Q: The target is the MIP18 family-like domain-containing protein from Campylobacter: MIDKIYNELSKVVDPEIGFDIVSLGLIYDVKMQGDKAIVTMTFSTKSCPLHELILEWVQNAVQNVAKECEINLVWEPAWDISMAKEEVRNQLR

The starting binder is a nanobody, numbered sequentially along its chain: QLQLVESGGGLVQAGGSMRLSCAASRNIEDSLVGWHRQAPGKQRELVAKIYRDETDEADSVKGRFTISRDNTKNTVYLQMNSLKVEDTAVYYCAAFEMSEPRMYWGQGTQVTVSS

Backbone model:
């Protein structure tokens, strides 16, 4: 279940950087509480005009697999590029 | 397919001004468009973005750089004022398409600020 949720989340692309939110390290945790998936995540910036739309994309992606989805948007720890997969960091160097 | 072509780069003296253009092959009115830059040995960074009427510039360039667009020409601009040597970089235009959610990149244009 958790692996399937991460697979769906990897289809959601950050519109400012152009890589998926899983490879960027924007997903901090995924847990199941009964039939509900709880996704703890952040954004690369606080100023993105598309945050609400991205949250809708996350919700829809998770609900392809889980019955319910709750998104826990956090700003701590603050995201930085070191949290991204090495492949992503190398393409941005 | 969406094609983006940057232009307007070149050599400029510190304190000078320059305007970059990003011409799109089709309408980008509903795209998030950004200007990124990559200085030698540094990571590529987003310096300005525009979505519809909402604009924002990175703190490092705020007050000096301004993003804007002309939808009749499918073109997004970056006006760069009070240029500093540390602004020297390749500047890339990128557009994120909402209906086919993916990022498209231009080829880049070199900006060199001499002291």
């Amino acid at each position: 279940m958790i692996d399937k949720i991460y697979n769906e989340l990897s289809k959601v692309v950050d519109p400012e950087i152009g890589f998926d939110i899983v490879s960027l390290g924007l997903i901090y945790d995924v847990k199941m509480q009964g039939d509900k998936a709880i996704v703890t995540m952040t954004f690369s910036t606080k100023s993105c005009p598309l945050h609400e739309l991205i949250l809708e994309w996350v919700q829809n992606a998770v609900q392809n697999v889980a019955k319910e989805c709750e998104i826990n948007l956090v700003w701590e720890p603050a995201w930085d590029i070191s949290m991204a997969k090495e492949e992503v960091r190398n393409q941005l160097r | 397919q969406l094609q983006l072509v940057e232009s307007g780069g070149g050599l400029v003296q510190a304190g000078g001004s320059m305007r970059l253009s990003c011409a799109a092959s089709r309408n980008i009115e509903d795209s998030l468009v950004g200007w990124h830059r990559q200085a030698p040995g540094k990571q590529r960074e987003l310096v300005a973005k525009i979505y519809r009427d909402e604009t924002d510039e990175a703190d490092s360039v705020k007050g000096r750089f301004t993003i804007s667009r002309d939808n009749t020409k499918n073109t997004v601009y970056l006006q760069m004022n009070s240029l500093k040597v540390e602004d020297t970089a390749v500047y890339y235009c990128a557009a994120f398409e909402m209906s086919e959610p993916r990022m498209y990149w231009g080829q880049g244009t070199q900006v060199t600020v001499s002291s």

A: All structures and binding outcomes here are computer predictions, not measurements.

Q: The binder's Phe96, in CDR3, rests against the target's Val13, Pro15 and Trp57. Does valine in its place make a weaker binder?

A: Yes, far weaker by prediction. No reliable pose emerges, perhaps because valine is too small to fill the ring's space.

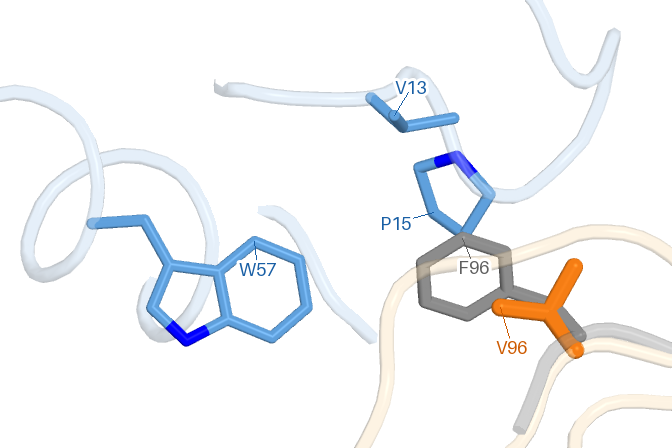
Valine (orange) in place of Phe96 (gray), overlaid on the earlier pose, with target Val13, Pro15 and Trp57 (blue). Only one of the repeated predictions is pictured each time, with dashes for its possible hydrogen bonds; the text follows the consensus of the predictions, so the two can differ.

Q: Tyr51, in CDR2, lies against the target's Pro49 and Leu50. Verdict on glycine in its place?

A: Predicted to be highly detrimental. The model finds no convincing placement. Glycine removes the side chain and may loosen the loop, and either could be responsible.

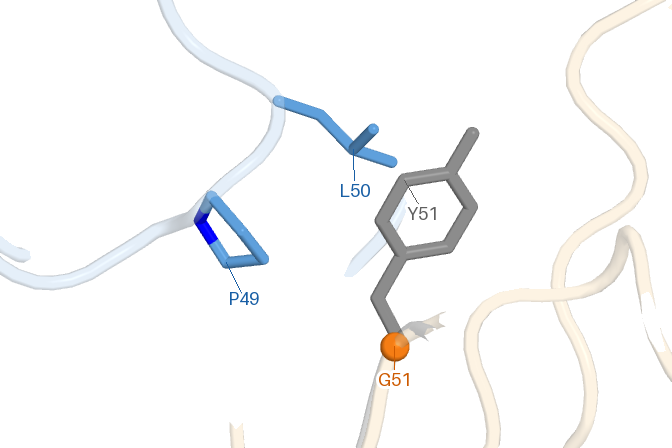
Glycine in place of Tyr51, overlaid on the earlier pose beside target Pro49 and Leu50.

Q: If asparagine took the place of the binder's Phe96, against target Val13, Pro15 and Trp57, would binding suffer?

A: Yes, predicted binding suffers badly, and the pose is uncertain. A small polar amide is probably a poor partner for this hydrophobic patch.

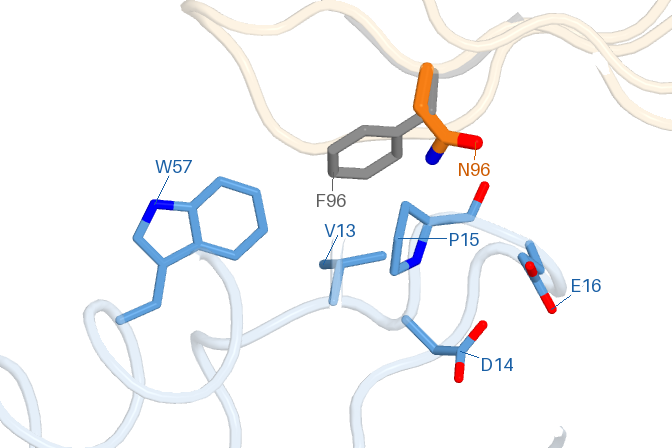
Asparagine in place of Phe96, overlaid on the earlier pose near target Val13, Pro15 and Trp57.

Q: Give me a call on leucine in place of Phe96, facing that same patch: keep, cut, or indifferent?

A: Cut; modelled binding worsens sharply, again without a trustworthy pose. Hydrophobicity alone seems insufficient, so the ring's size or flatness may matter. The starting design remains the current lead.

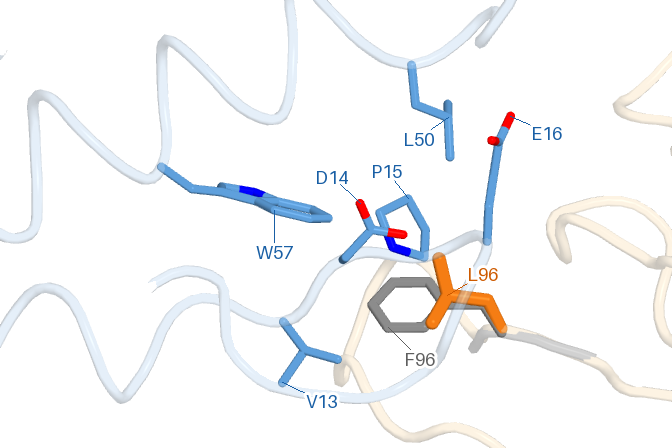
Leucine in place of Phe96, overlaid on the earlier pose near target Val13, Pro15, Leu50 and Trp57.

Q: Pro101, in CDR3, only grazes the target's Val13. Does glutamine in its place weaken the binder?

A: No, it is predicted to bind more strongly, and this candidate becomes the current lead. Gln101 hydrogen-bonds to the backbone of target Val13 and leans on both Val13 and Trp57. Its reach and its amide, which can donate a hydrogen bond, probably outweigh a lost contact between binder Leu32 and target Glu16.

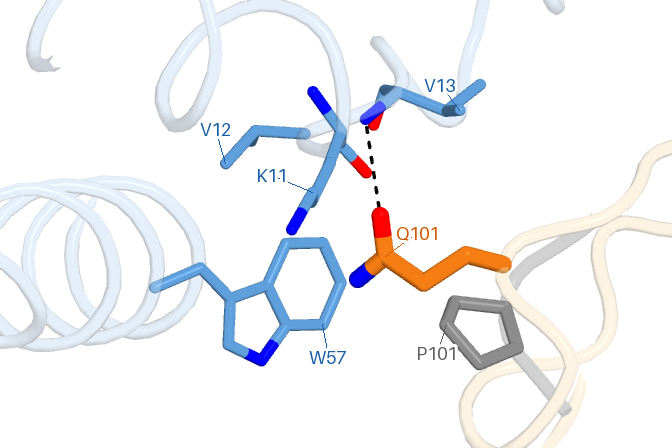
Glutamine in place of Pro101, with target Lys11, Val12, Val13 and Trp57.

Q: Leu32, in CDR1, now touches the target's Leu50. Verdict on phenylalanine in its place?

A: Neutral in the prediction, so leucine stays. The ring reaches target Pro15, Glu16, Cys48, Pro49 and Leu50, while binder Met98 loses target Leu53. Touching more residues need not mean a better fit.

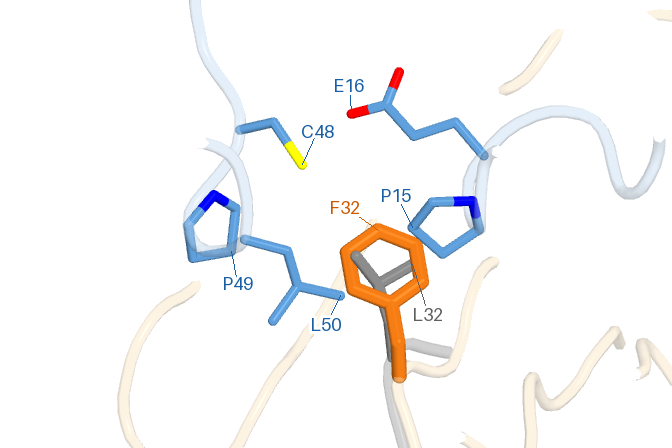
Phenylalanine in place of Leu32, with target Pro15, Glu16, Cys48, Pro49 and Leu50.

Q: Met98, in CDR3, sits against the target's Leu50, Leu53 and Trp57. With isoleucine in its place, would binding suffer?

A: No, computed binding actually improves, and Ile98 joins the current lead. It touches the same residues, so the contacts alone don't explain the gain. A stiffer, branched side chain may give up less freedom on settling into this patch.

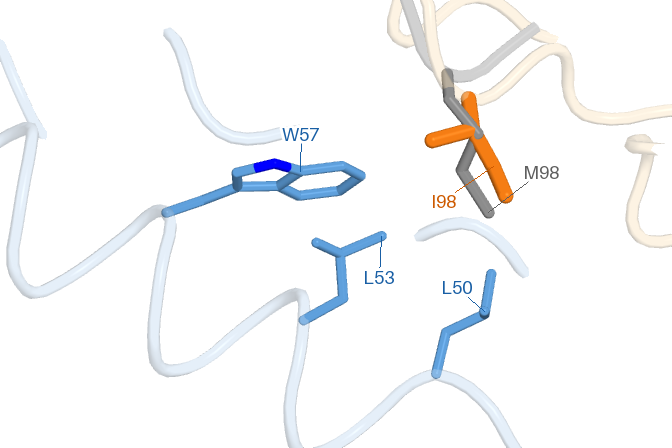
Isoleucine in place of Met98, with target Leu50, Leu53 and Trp57.

Q: Met103, in CDR3, lies along the target's Pro15, Glu16, Ile17 and Gly18. Keep, cut, or indifferent on valine in its place?

A: Cut; predicted binding falls steeply. Valine retains only Pro15 and Gly18, and is probably too short to span this loop. Although binder Phe96 gains target Leu50, binder Lys49 loses its packing and a hydrogen bond with target Ser47, and binder Gln101 loses its bond to target Val13.

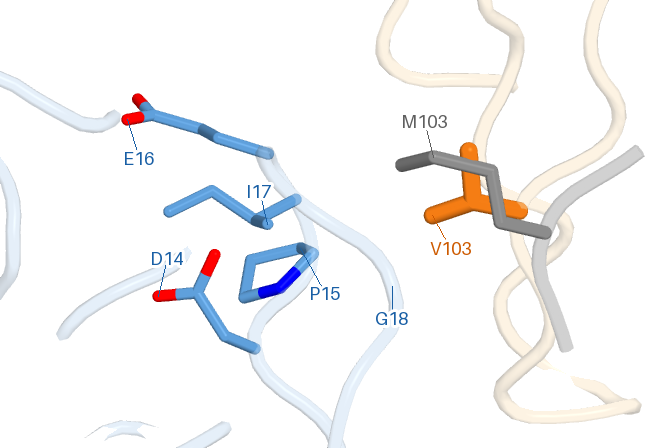
Valine in place of Met103, with the target loop from Asp14 to Gly18.

Q: Ser31, in CDR1, has no consistent contact with the target. Does aspartate in its place make the binder weaker?

A: No, stronger in the model, so Asp31 is carried into the current lead. It makes no lasting contact either, and binder Met103 loses target Pro15. The contacts leave this improvement unexplained.

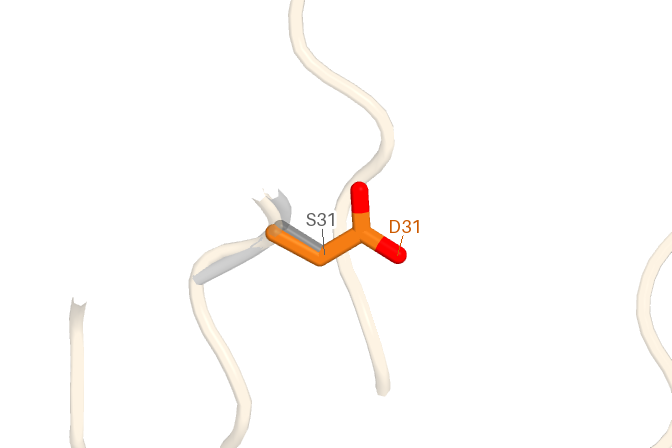
Aspartate in place of Ser31, with no target residue near enough to draw.

Q: In the current lead, Leu32 meets the target's Glu16, Pro49 and Leu50. Verdict on tryptophan in its place?

A: Strongly detrimental, as modelled. Trp32 touches target Pro15, Glu16 and Leu50, but not Pro49. Binder Lys49 loses a hydrogen bond to target Thr45, binder Gln101 stops packing against target Val13, and binder Met103 trades target Glu16 for Pro15. Since phenylalanine is tolerated in an earlier design, the larger indole may exceed the room available.

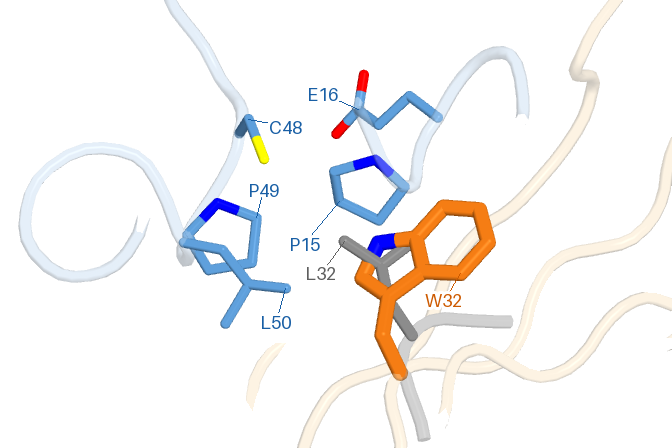
Tryptophan in place of Leu32, with target Pro15, Glu16, Cys48, Pro49 and Leu50.

Q: The binder's Phe96 still contacts target Val13, Pro15 and Trp57. If arginine took its place, would binding suffer?

A: Yes, it is expected to suffer severely. No dependable pose results, plausibly because burying a flexible, charged side chain among nonpolar groups is costly.

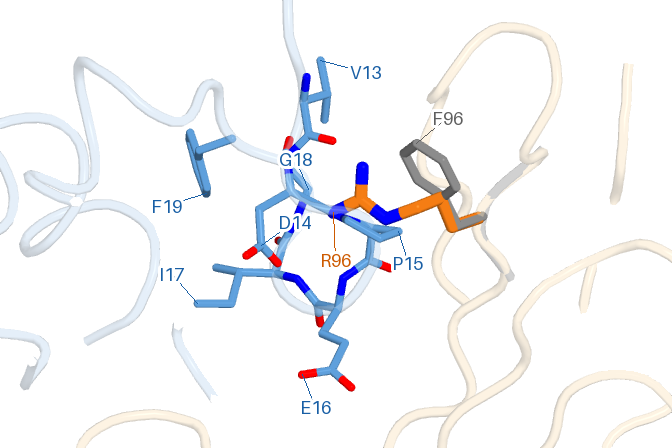
Arginine in place of Phe96, overlaid on the earlier pose beside target Val13 through Phe19.

Q: Lys49, in CDR2, forms a salt bridge with target Glu16, hydrogen-bonds to Thr45 and Ser47, and lies against Glu16, Ser47 and Pro49. What is the call on tyrosine in its place?

A: Cut; computed binding is far worse. Tyr49 touches only target Pro49 and Leu50, and the binder repositions. Its His36, Asp56 and Met103 pick up target Glu16, Pro49 and Pro15 respectively, but its Leu32 leaves Glu16 and Pro49, and its Gln38 loses a bond to the backbone of target Arg93. The ring apparently cannot replace lysine's charged, polar network.

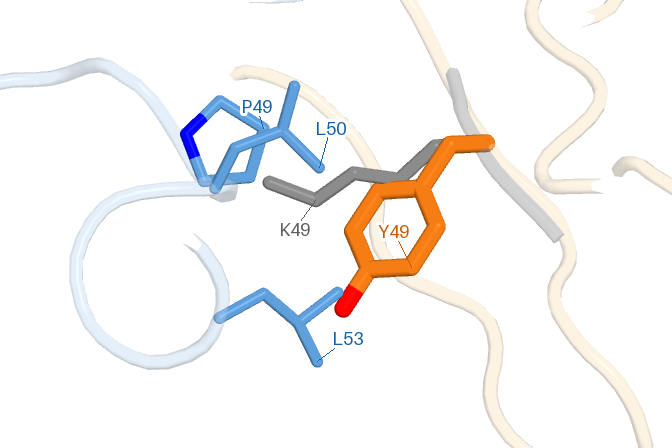
Tyrosine in place of Lys49, with the old binder overlaid on the new pose near target Pro49, Leu50 and Leu53.

Q: Ser99, in CDR3, makes no regular contact with the target. Does aspartate in its place weaken binding?

A: No, predicted binding is essentially unchanged, and serine stays. Asp99 doesn't engage the target either, which may be why it matters little.

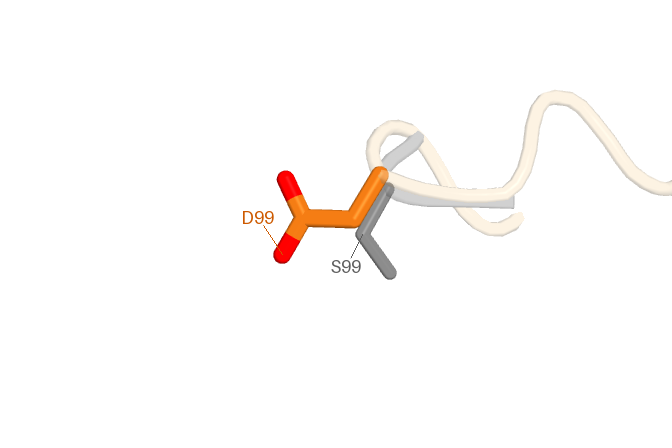
Aspartate in place of Ser99, with no target residue close enough to show.

Q: Asp56, in CDR2, touches and hydrogen-bonds to the target's Ser47. Verdict on asparagine in its place?

A: Neutral by prediction, so the current lead stands. Asn56 loses the packing but keeps the hydrogen bond, suggesting that this bond counts for more than the negative charge.

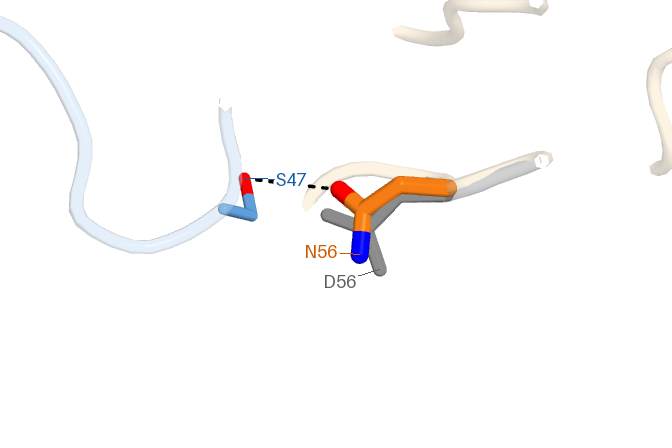
Asparagine in place of Asp56, with target Ser47.

Q: With tyrosine in place of Asp56, that same partner of target Ser47, would binding suffer?

A: Yes, modelled binding suffers greatly. Tyr56 touches Ser47 without hydrogen-bonding to it. Binder Leu32 trades target Glu16 for Pro15, and binder Lys49 gains a bond to the Ser47 backbone. In the binder's framework, Arg44 loses its backbone bond with target Leu92, and Leu46 leaves target Glu16. The bulky ring probably disturbs the fit well beyond its own position.

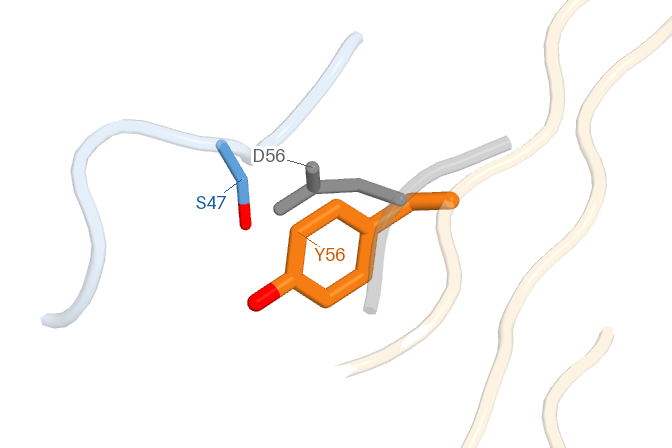
Tyrosine in place of Asp56, with target Ser47.

Q: The binder's Lys49 links target Glu16, Thr45, Ser47 and Pro49. Keep, cut, or indifferent on alanine in its place?

A: Cut; expected binding drops sharply. Ala49 merely touches Glu16, without the salt bridge or hydrogen bonds. Binder His36 gains a bond to the Glu16 backbone, but binder Leu32 loses target Pro49, and binder Asp56 now sits near the like-charged Glu16. Lysine may therefore also offset repulsion between these acids.

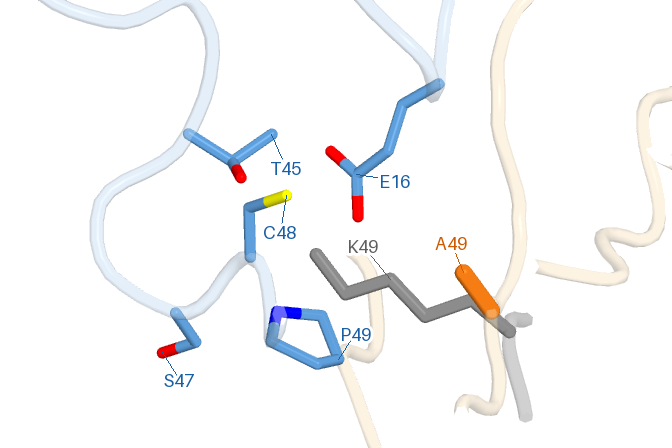
Alanine in place of Lys49, with target Glu16, Thr45, Ser47, Cys48 and Pro49.

Q: The current lead carries Asp31, Ile98 and Gln101, with Phe96 against target Val13, Pro15 and Trp57. Does valine in place of Phe96 weaken this version?

A: Yes, it is predicted to be much weaker. The binder docks differently, with Val96 on target Pro15, Leu50, Leu53 and Trp57. Its Leu46 and Lys49 make new contacts with target Pro49, and its Gln101 bonds to the backbone of target Lys11. However, its Leu32 loses target Glu16 and Pro49, and its Gln38 loses the bond to target Arg93. The ring seems to help set the binder's orientation.

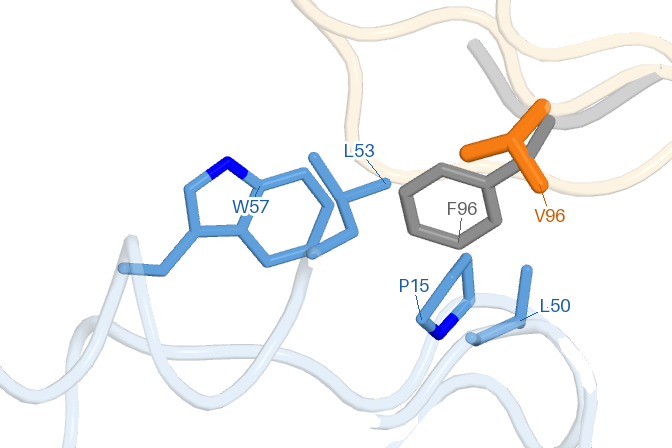
Valine in place of Phe96, with the old binder overlaid on the new pose near target Pro15, Leu50, Leu53 and Trp57.

Q: Glu54, in CDR2, rests on the target's Pro49. Verdict on aspartate in its place?

A: Neutral, as computed, so glutamate stays. The shorter Asp54 only brushes Pro49, suggesting that this contact contributes little.

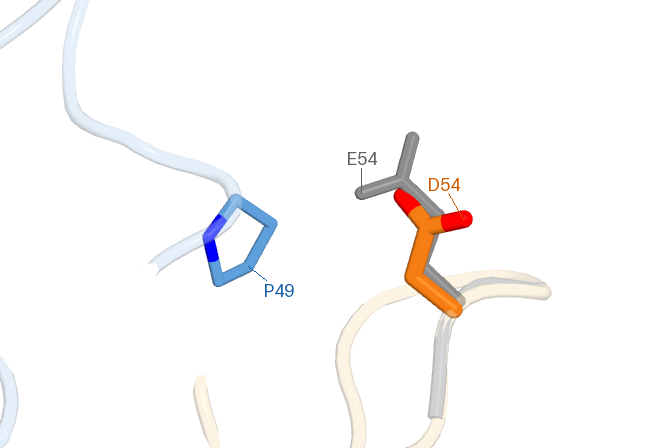
Aspartate in place of Glu54, with target Pro49.

Q: Which design is best overall?

A: The one with aspartate in place of Ser31, isoleucine in place of Met98 and glutamine in place of Pro101. It has a confidently modelled interface and is predicted to bind far better than the start: QLQLVESGGGLVQAGGSMRLSCAASRNIEDDLVGWHRQAPGKQRELVAKIYRDETDEADSVKGRFTISRDNTKNTVYLQMNSLKVEDTAVYYCAAFEISEQRMYWGQGTQVTVSS

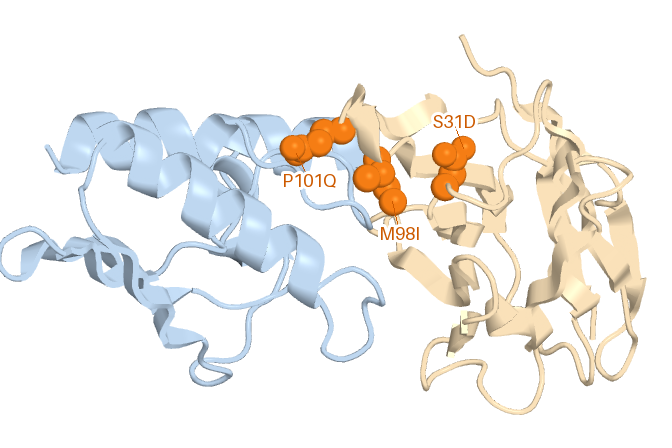
The final complex, with the target pale blue, the binder pale orange, and Asp31, Ile98 and Gln101 as orange spheres.

Q: What does this target want from a binder?

A: The predictions favor well-fitted hydrophobic groups: binder Phe96 on target Val13, Pro15 and Trp57, branched Ile98 on target Leu50, Leu53 and Trp57, and aromatic Tyr51 on target Pro49 and Leu50. The binder's long Met103 suits the target loop from Glu16 to Gly18.

They also favor specific polar partners on the binder: positive Lys49 for target Glu16, Thr45 and Ser47, Gln101 for the target's Val13 backbone, and aspartate or asparagine at 56 for target Ser47. Framework Gln38, Gln43 and Arg44 hold the target's end at Leu92 and Arg93, though no candidate tests them. Binder Asp31 helps for unclear reasons.

They argue against replacing the binder's Phe96 or Lys49, stripping or shortening its side chains at 51 and 103, and adding as much bulk as tryptophan at 32 or tyrosine at 56.